# An antibody Fv against a Brevundimonas DUF2442 protein

The target is a DUF2442 domain-containing protein from an unclassified Brevundimonas.

Target sequence: MTTDVVRIRKLQRLGEYRLKLWFSDGRAGEWDFSDLARRGTPVTRPFEDPAYFDRVFLEFGALTWPNGYDWAPEALLADMKAAGVLKVESAAA

Starting binder: VH: QVQLVQSGAEVKKPGASVKVSCKASGYTFTDASISWVRQAPGQGLEWMGWILPSLGRTSYNQKLQGRVTMTTDTSTSTAYMELRSLRSDDTAVYYCAREENYSGIPLQYWGQGTLVTVSS VL: DIVMTQSPDSLAVSLGERATINCKSSQSLVSFRSGRNFLTWYQQKPGQPPKLLIYWASTRASGVPDRFSGSGSGTDFTLTISSLQAEDVAVYYCQSGYGTTFTFGQGTKLEIK

Structure prediction before any mutation:
């Protein structure tokens, strides 16, 4: 049941710590990551610079930043579902 | 099919500025960032900075901070790098290269290079 | 910043022989999530821009001949050309995929002996 891999297929940077994300199950939505800028831990401190946040990339369908910080796509999808921000949308070009 | 075509060679005097262009084609310009890399004659590669066209967001090598400005014109799919207060040790070939932001593959596509010569 | 150090600075290898180029990073390039190494190799022939050769330490880019191989993990990486051909005369660069800048090694010049 839980062996299906959830991946992010595409991201779009929206500015102000926001991303639009397209998931492998066909859902898409926007998410606000501004909390990362305020956590104040050693691994999250670079996020105080929005230019650093915008250096995000996908590594095998997970959000990843240049210091190796990442975000599990399954947990992110679950949070976005709970917040009601997802809808069915293709990851068209 | 992805292409990055740069402006032609420039000869400048110390203290002047230079602005190099990089016209992109074969992909949606706002989907990927552009890095600028330079190479002095007989020397290695030096990363200068990066620009995200969709937001105009930039990050520069600290060594060049204060002298470099990177911009884009999304209507013409063109990136620009301006280097000010030129010195003779800025003589180099300047490359634009596309970062592969969606796969973690770094600089896959490169422009042909622009020689900038700074001489008195 | 991550410092990338290549060795040797230059080497000469006979046609058909093996060429080996080493790259060392000042800190580990291992991805926390995948265990992949964010290490890239480029080939630059005279008068040309650099060409992507190998990424993730060991994955050949499209169109790269299988005589080129990459290996290593963590901080120590190797580029091997198993049977050198004349067209392989170039400068080879390693690059880190970690950190806030994309740091290059100083380059290794490969010549035919």
């Amino acid at each position: 049941m839980t062996t299906d891999v959830v991946r992010i297929r595409k991201l779009q940077r929206l500015g102000e710590y926001r991303l639009k994300l397209w998931f492998s199950d066909g859902r898409a939505g926007e998410w606000d990551f501004s909390d990362l800028a305020r956590r104040g831990t050693p691994v999250t401190r670079p996020f105080e610079d929005p230019a650093y946040f915008d250096r995000v990339f996908l590594e095998f369908g997970a959000l990843t930043w240049p210091n190796g910080y990442d975000w599990a796509p399954e947990a992110l999808l679950a949070d976005m579902k709970a917040a009601g921000v997802l809808k069915v949308e293709s990851a068209a070009a | 099919q992805v292409q990055l075509v740069q402006s032609g060679a420039e000869v400048k005097k110390p203290g002047a500025s230079v602005k190099v262009s990089c016209k992109a084609s074969g992909y949606t310009f706002t989907d990927a960032s552009i890095s600028w890399v330079r190479q002095a004659p007989g020397q290695g590669l030096e990363w200068m900075g990066w620009i995200l066209p969709s937001l105009g967001r930039t990050s520069y090598n600290q060594k060049l901070q204060g002298r470099v400005t990177m911009t884009t014109d999304t209507s013409t799919s063109t990136a620009y790098m301006e280097l000010r207060s030129l010195r003779s040790d800025d003589t180099a070939v300047y490359y634009c290269a596309r970062e592969e932001n969606y796969s973690g593959i770094p600089l896959q596509y490169w422009g042909q290079g622009t020689l900038v010569t700074v001489s008195s | 910043d991550i410092v990338m150090t290549q060795s040797p600075d230059s080497l000469a290898v006979s046609l058909g022989e093996r060429a080996t180029i080493n790259c060392k990073s000042s800190q580990s390039l291992v991805s926390f999530r995948s265990g992949r190494n964010f290490l890239t190799w480029y080939q630059q022939k005279p008068g040309q821009p650099p060409k992507l050769l190998i990424y993730w330490a060991s994955t050949r880019a499209s169109g790269v001949p299988d005589r080129f191989s990459g290996s290593g993990s963590g901080t120590d990486f190797t580029l091997t050309i198993s049977s050198l051909q004349a067209e392989d005369v170039a400068v080879y660069y390693c690059q880190s995929g970690y950190g806030t800048t994309f740091t290059f090694g100083q380059g290794t010049k490969l010549e035919i002996k």

The site spans strands carrying Arg13 and Phe57, a helical stretch including Asp54 and Arg55, and a loop from Pro66 to Asp70. Binder residues are marked VH or VL and numbered sequentially along each chain; unmarked residues are the target's.

All structures and binding effects here are computed, not measured. Each mutant is made from, and compared with, the best design so far, called the reference.

## Glutamine in place of VH Asn101 and Tyr102, lysine in place of VL Arg33, threonine in place of VL Gly97

Do these changes damage the interface?

Prediction: No, binding likely benefits, and this becomes the reference. VH Gln101 hydrogen-bonds to Arg13, where the shorter asparagine had no steady contact. VH Gln102 trades packing on Leu11 and Leu58 for hydrogen bonds to their backbones. VL Lys33 adds a salt bridge to Asp70, while VL Thr97 only grazes Pro66. The new polar pairings plausibly share the credit.

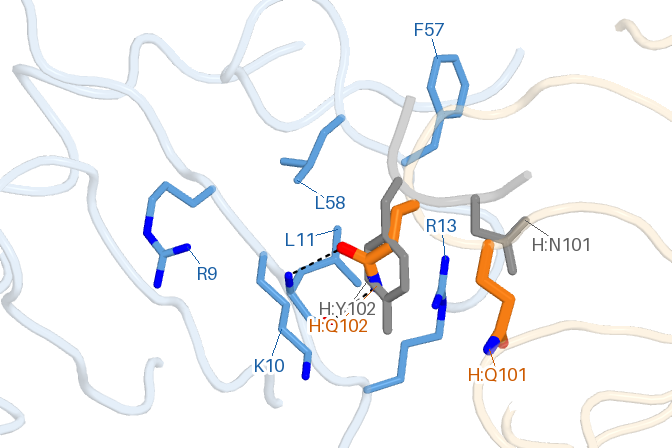
Glutamines at VH 101 and 102 near Leu11, Arg13 and Leu58, with old side chains gray, new ones orange and target residues blue. Each close-up shows one of several predicted models, with close polar atoms joined by dashes; only those that persist from model to model count as bonds in the text.

## Methionine in place of VH Arg57, arginine in place of VL Phe38

Does this mutant hold the target more firmly than the reference does?

Prediction: No, less firmly. VH Met57 still packs on Pro50 and Ala51 but, being neutral, loses the Asp54 salt bridge. VL Arg38 gains a bridge to Glu59, apparently too little to offset that loss and the phenylalanine's packing on Pro66 and Asn67.

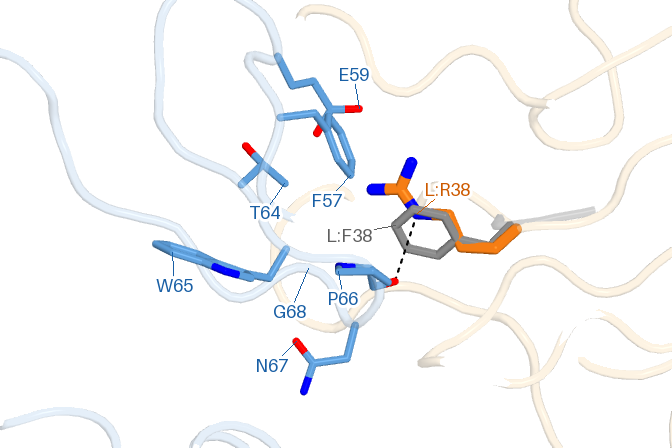
Arginine at VL 38 near Phe57, Glu59 and Pro66.

## Phenylalanine in place of VH Leu55, arginine in place of VH Glu99 and VL Gly99

Weaker or stronger with these changes?

Prediction: Much weaker, with no reliable pose. In the reference, VH Leu55 packs on Arg13 through Gly15, VH Glu99 pairs with Arg55, and VL Gly99 lies beside it. Two more positive charges near Arg55 may repel it.

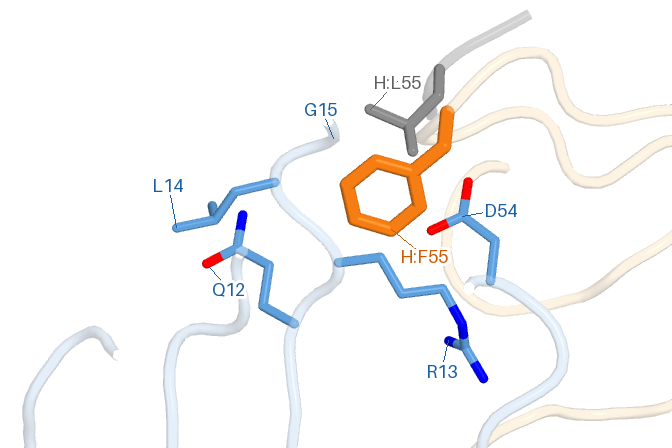
Phenylalanine at VH 55, overlaid on the reference pose near Arg13, Leu14 and Gly15.

## Tyrosine in place of VH Leu52 and VL Phe32, glutamate in place of VH Leu55, asparagine in place of VH Ser103

Is this set an upgrade?

Prediction: No, a downgrade. VH Tyr52 and VH Glu55 gain hydrogen bonds to the target's backbone, but the glutamate loses packing on Arg13 and Leu14 and brings negative charge near Asp54, a likely cost. The other two positions keep their contacts.

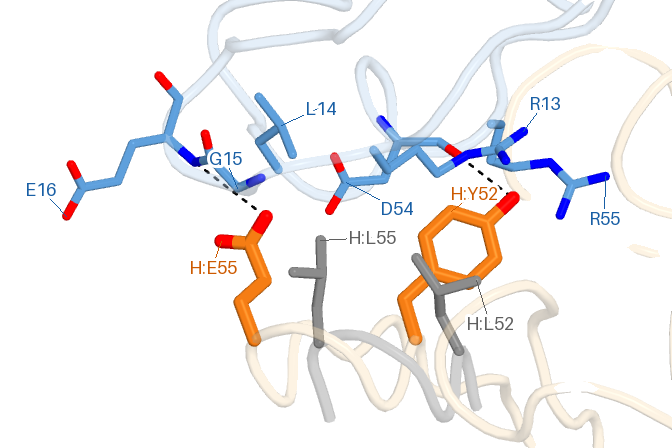
Tyrosine at VH 52 and glutamate at VH 55 near Arg13, Glu16 and Asp54.

## Aspartate in place of VH Leu52, tryptophan in place of VL Ser31 and Phe102, tyrosine in place of VL Gly99

Do these changes improve complementarity?

Prediction: No, binding worsens sharply, and no dependable pose emerges. Aspartate replaces a leucine that packed on Asp54, inviting repulsion, while three larger rings may crowd the surface around Arg55 and Asn67.

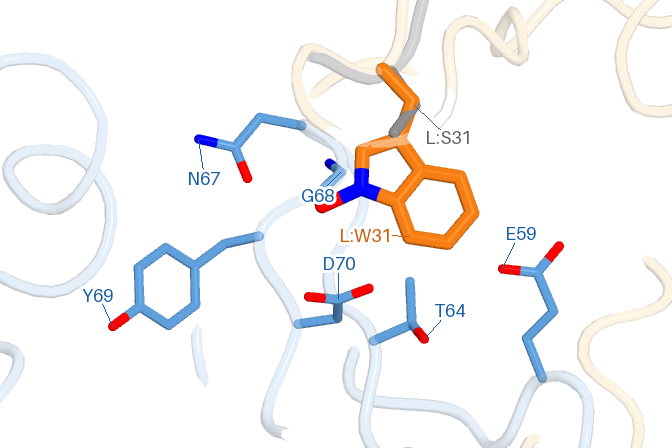
Tryptophan at VL 31 near Asn67 and Gly68.

## Histidine in place of VH Leu55, methionine in place of VH Glu99, alanine in place of VL Thr97, arginine in place of VL Tyr98

After these changes, how well does the binder bind?

Prediction: Probably far less well; its placement is uncertain. The mutant removes the acid paired with Arg55, the leucine against Leu14 and the ring against Asn67, so no single cause stands out.

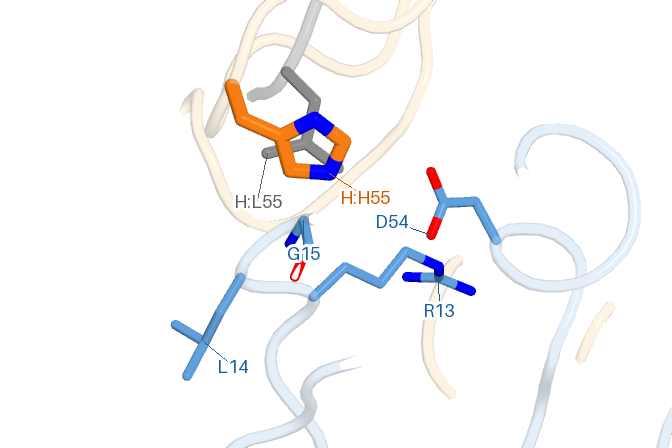
Histidine at VH 55 near Arg13, Leu14 and Gly15.

## Alanine in place of VH Leu107 and VL Ser31

Does this pair harm the interface?

Prediction: No, binding likely gains, making this the reference. The contacts do not explain why: VH 107 has no steady target contact, VL 31 still only brushes Asn67 and Gly68, and VL Lys33 loses packing on Asp70.

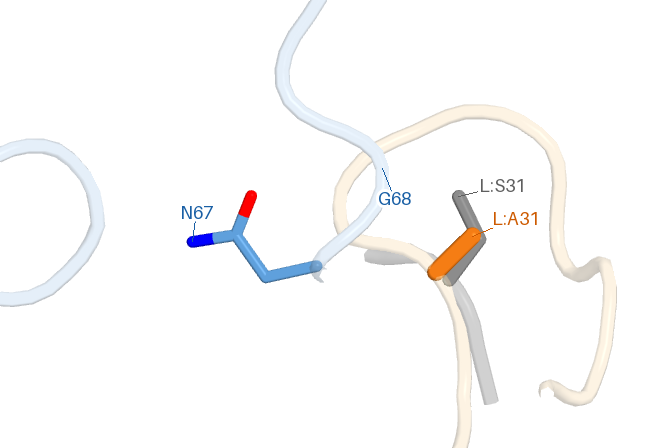
Alanine at VL 31 beside Asn67 and Gly68.

## Lysine in place of VH Glu99 and VL Phe32, arginine in place of VL Ser34, valine in place of VL Thr100

Is the target now held more firmly?

Prediction: No, far less firmly, without a trustworthy pose. One lysine reverses the charge facing Arg55; the other replaces a ring packed on Val43, Gly68 and Tyr69. Either could be costly.

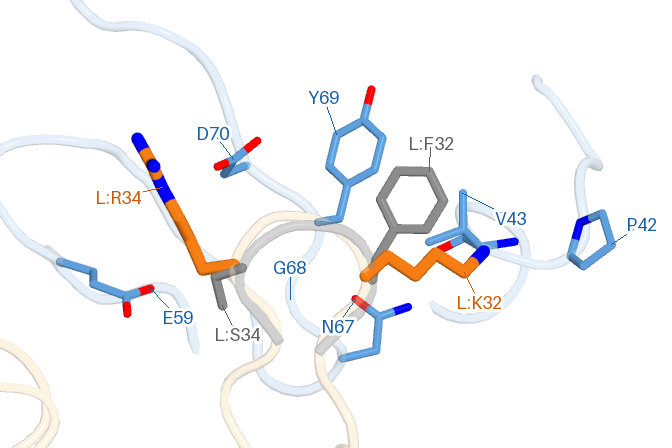
Lysine at VL 32 and arginine at VL 34, overlaid on the reference pose near Val43, Glu59 and Tyr69.

## Tyrosine in place of VH Leu52, proline in place of VL Phe38, isoleucine in place of VL Thr100, leucine in place of VL Phe102

Is this mutant weaker or stronger?

Prediction: Much weaker. VL Pro38 gives up packing on Phe57 and the Pro66 loop, VL Leu102 hardly reaches Arg55, and VH Tyr52 loses Asp54. VL Ile100 adds contact with Asp49, evidently little compensation for two missing aromatic rings.

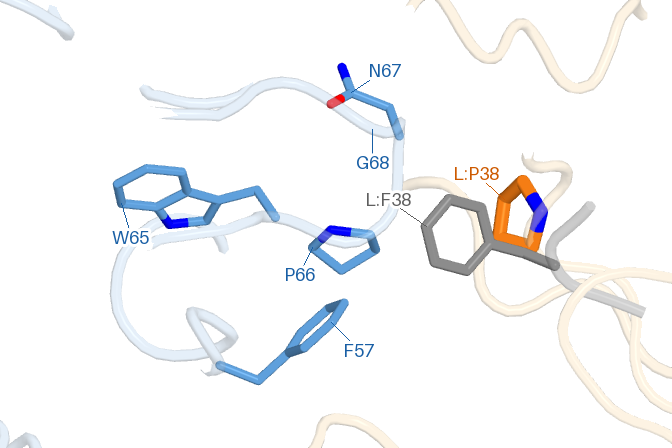
Proline at VL 38 near Phe57 and Pro66.

## Aspartate in place of VL Thr97, asparagine in place of VL Tyr98

Is this pair an upgrade?

Prediction: No, more of a sidegrade, so the reference stays. VL Asp97 gains a salt bridge with Arg55, but VL 98 and VL Phe38 both lose packing on Asn67. The effects may cancel.

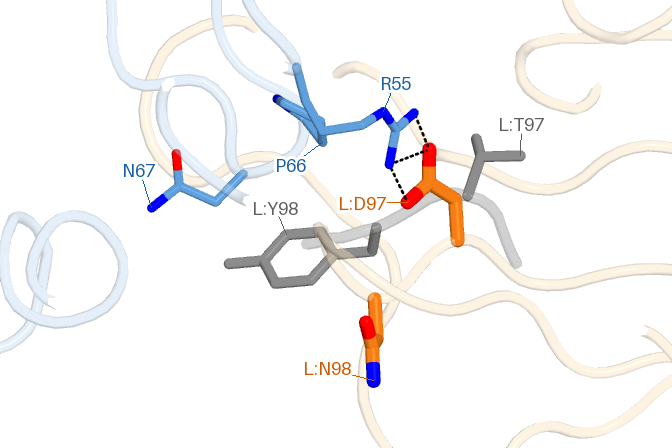
Aspartate at VL 97 and asparagine at VL 98 near Arg55 and Asn67.

## Arginine in place of VH Ser33, leucine in place of VH Gln102, tyrosine in place of VL Ala31, serine in place of VL Phe32

Do these changes improve the fit?

Prediction: No, binding worsens greatly, and the pose is unresolved. Leucine's side chain cannot reproduce the glutamine's hydrogen bond to Leu11, and serine is probably too small to cover Val43 and Tyr69.

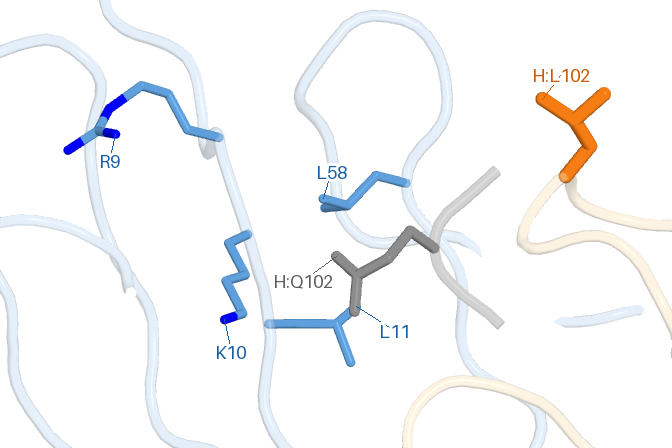
Leucine at VH 102, overlaid on the reference pose near Leu11 and Leu58.

## Isoleucine in place of VH Leu55, threonine in place of VH Ser103, lysine in place of VH Ile105, tryptophan in place of VL Phe38

How well does this mutant bind?

Prediction: Probably better than before, and it becomes the reference. VL Trp38 keeps packing on Phe57 and Pro66 and hydrogen-bonds to the Pro66 backbone, which phenylalanine's ring cannot do. That may help, though it is not tested alone. The three VH positions keep their contacts or lack of them, while VH Glu99 loses its bridge to Arg55.

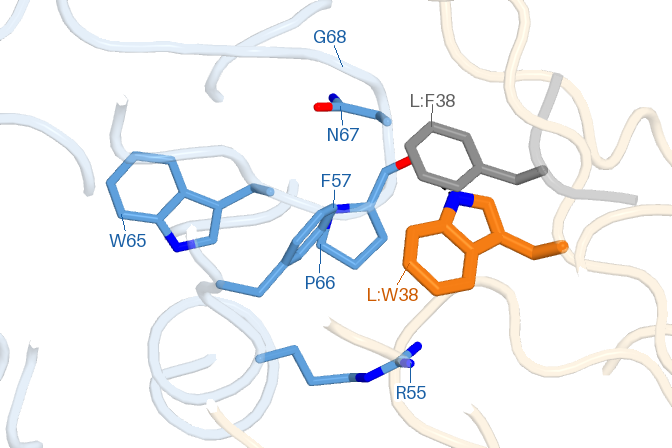
Tryptophan at VL 38 near Phe57 and Pro66.

## Lysine in place of VL Arg36, glutamate in place of VL Trp38, histidine in place of VL Gly99, arginine in place of VL Thr100

Is the interface damaged by this set?

Prediction: Yes, binding likely suffers badly, with no convincing pose. Glutamate removes the ring against Phe57 and Pro66, and bulkier residues at VL 99 and 100 may crowd Tyr52 and Arg55.

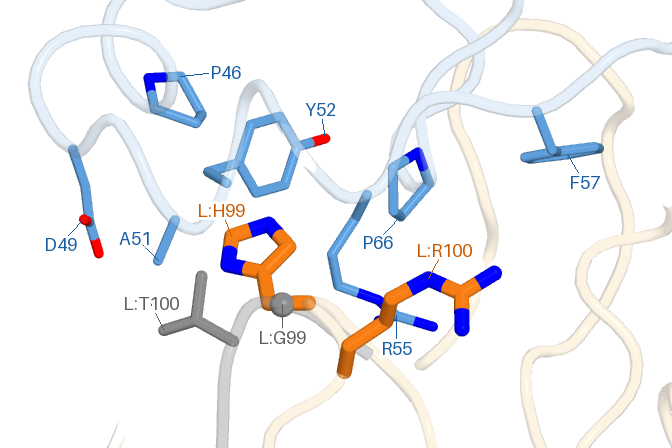
Histidine at VL 99 and arginine at VL 100, overlaid on the reference pose near Tyr52 and Arg55.

## Lysine in place of VH Arg57, leucine in place of VL Arg36, tryptophan in place of VL Tyr98

Do these changes give a firmer hold?

Prediction: No, a far looser one. VH Lys57 keeps the charge yet loses the Asp54 salt bridge, suggesting that arginine's reach and shape matter. VL Leu36 forfeits the Glu59 bridge, while VL Trp98 adds only packing on Pro66.

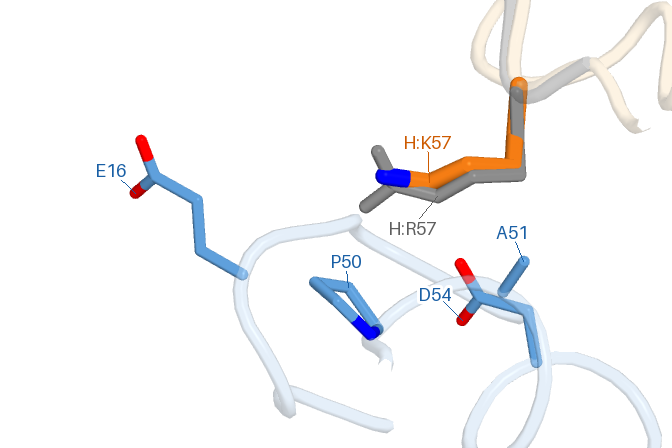
Lysine at VH 57 near Ala51 and Asp54.

## Threonine in place of VH Trp50, glutamine in place of VH Ser54, methionine in place of VL Thr100

Weaker or stronger with these three?

Prediction: Much weaker. VH Gln54 gains contacts with Gln12 and Arg13, and VL Met100 with Arg55. However, VH Thr50 loses tryptophan's broad packing on Ala51 and Arg55, which probably outweighs those gains.

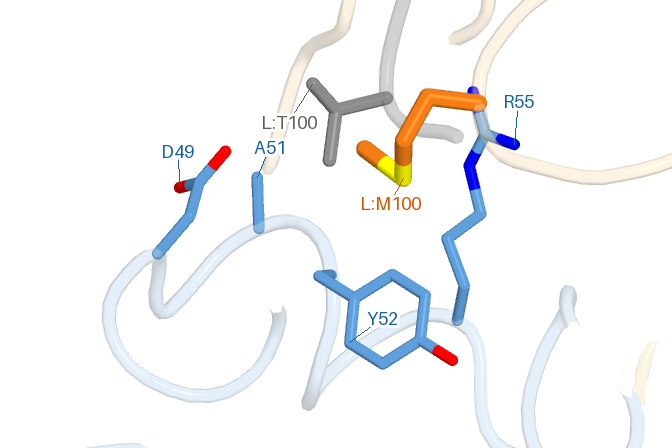
Methionine at VL 100 near Ala51, Tyr52 and Arg55.

## Lysine in place of VH Ile55, proline in place of VH Arg57, tyrosine in place of VL Phe32

Is this mutant an upgrade?

Prediction: No, a large downgrade. VH Pro57 loses all of arginine's contacts, VH Lys55 retains only Gly15, and VL Tyr32 slips off Gly68 and Tyr69. A new salt bridge from VH Asp31 to Lys10 does not rescue it.

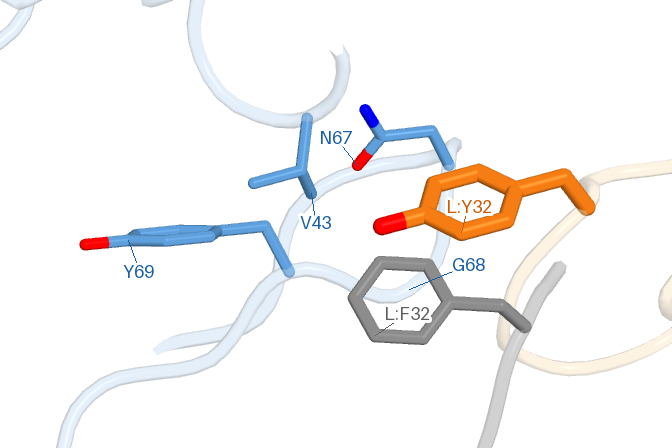
Tyrosine at VL 32 near Val43, Asn67 and Tyr69.

## Alanine in place of VH Glu99, aspartate in place of VH Gln108, threonine in place of VL Gly99

Does complementarity improve with these changes?

Prediction: Yes, binding improves, and all three are kept. The contacts offer no clear reason. Neither VH position has steady target contact before or after, VL Thr99 keeps glycine's backbone hydrogen bond to Arg55, and some contacts with Arg13 are lost.

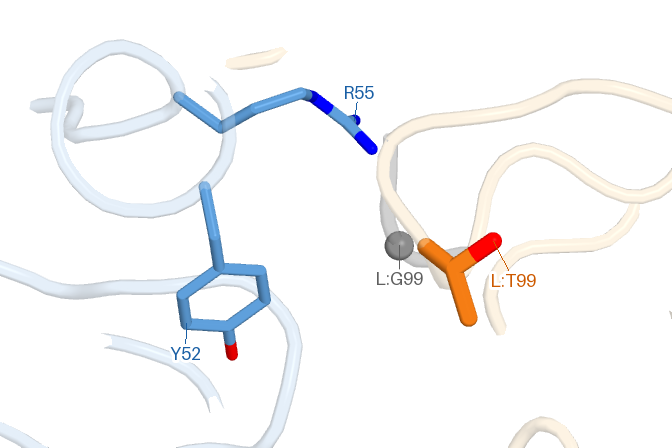
Threonine at VL 99 near Tyr52 and Arg55.

## What the target wants from a binder

This last mutant is the best overall, predicted to bind far better than the start, with a confidently modelled interface.

Final binder: VH: QVQLVQSGAEVKKPGASVKVSCKASGYTFTDASISWVRQAPGQGLEWMGWILPSIGRTSYNQKLQGRVTMTTDTSTSTAYMELRSLRSDDTAVYYCARAEQQTGKPADYWGQGTLVTVSS VL: DIVMTQSPDSLAVSLGERATINCKSSQSLVAFKSGRNWLTWYQQKPGQPPKLLIYWASTRASGVPDRFSGSGSGTDFTLTISSLQAEDVAVYYCQSTYTTTFTFGQGTKLEIK

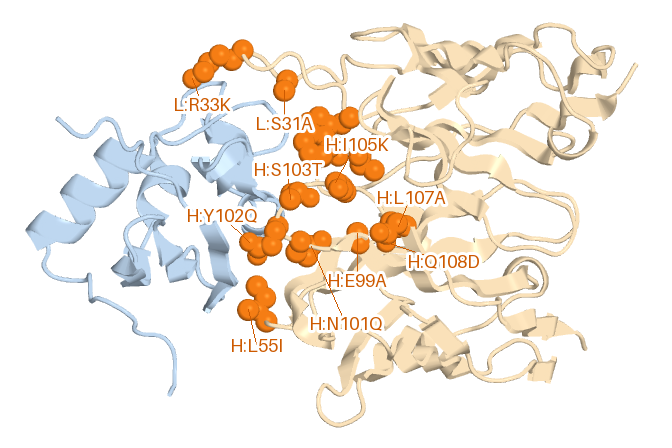
The final complex, target pale blue and binder pale orange, with side chains that differ from the start as orange spheres.

Since changes come in groups, individual roles are inferred. The predictions favor aromatic packing: VH Trp50 and VL Phe102 on Arg55, VL Trp38 on Phe57 and Pro66, and VL Phe32 on Val43 and Tyr69. They favor salt bridges from VH Arg57 to Asp54, VL Arg36 to Glu59 and VL Lys33 to Asp70. Glutamines at VH 101 and 102 supply hydrogen bonds along the strands, with leucine or isoleucine at VH 55 packing beside them.

The predictions argue against removing those rings or VH Arg57, putting charge at VH 55, placing a positive residue at VH 99, or adding large side chains at VL 31 and 99.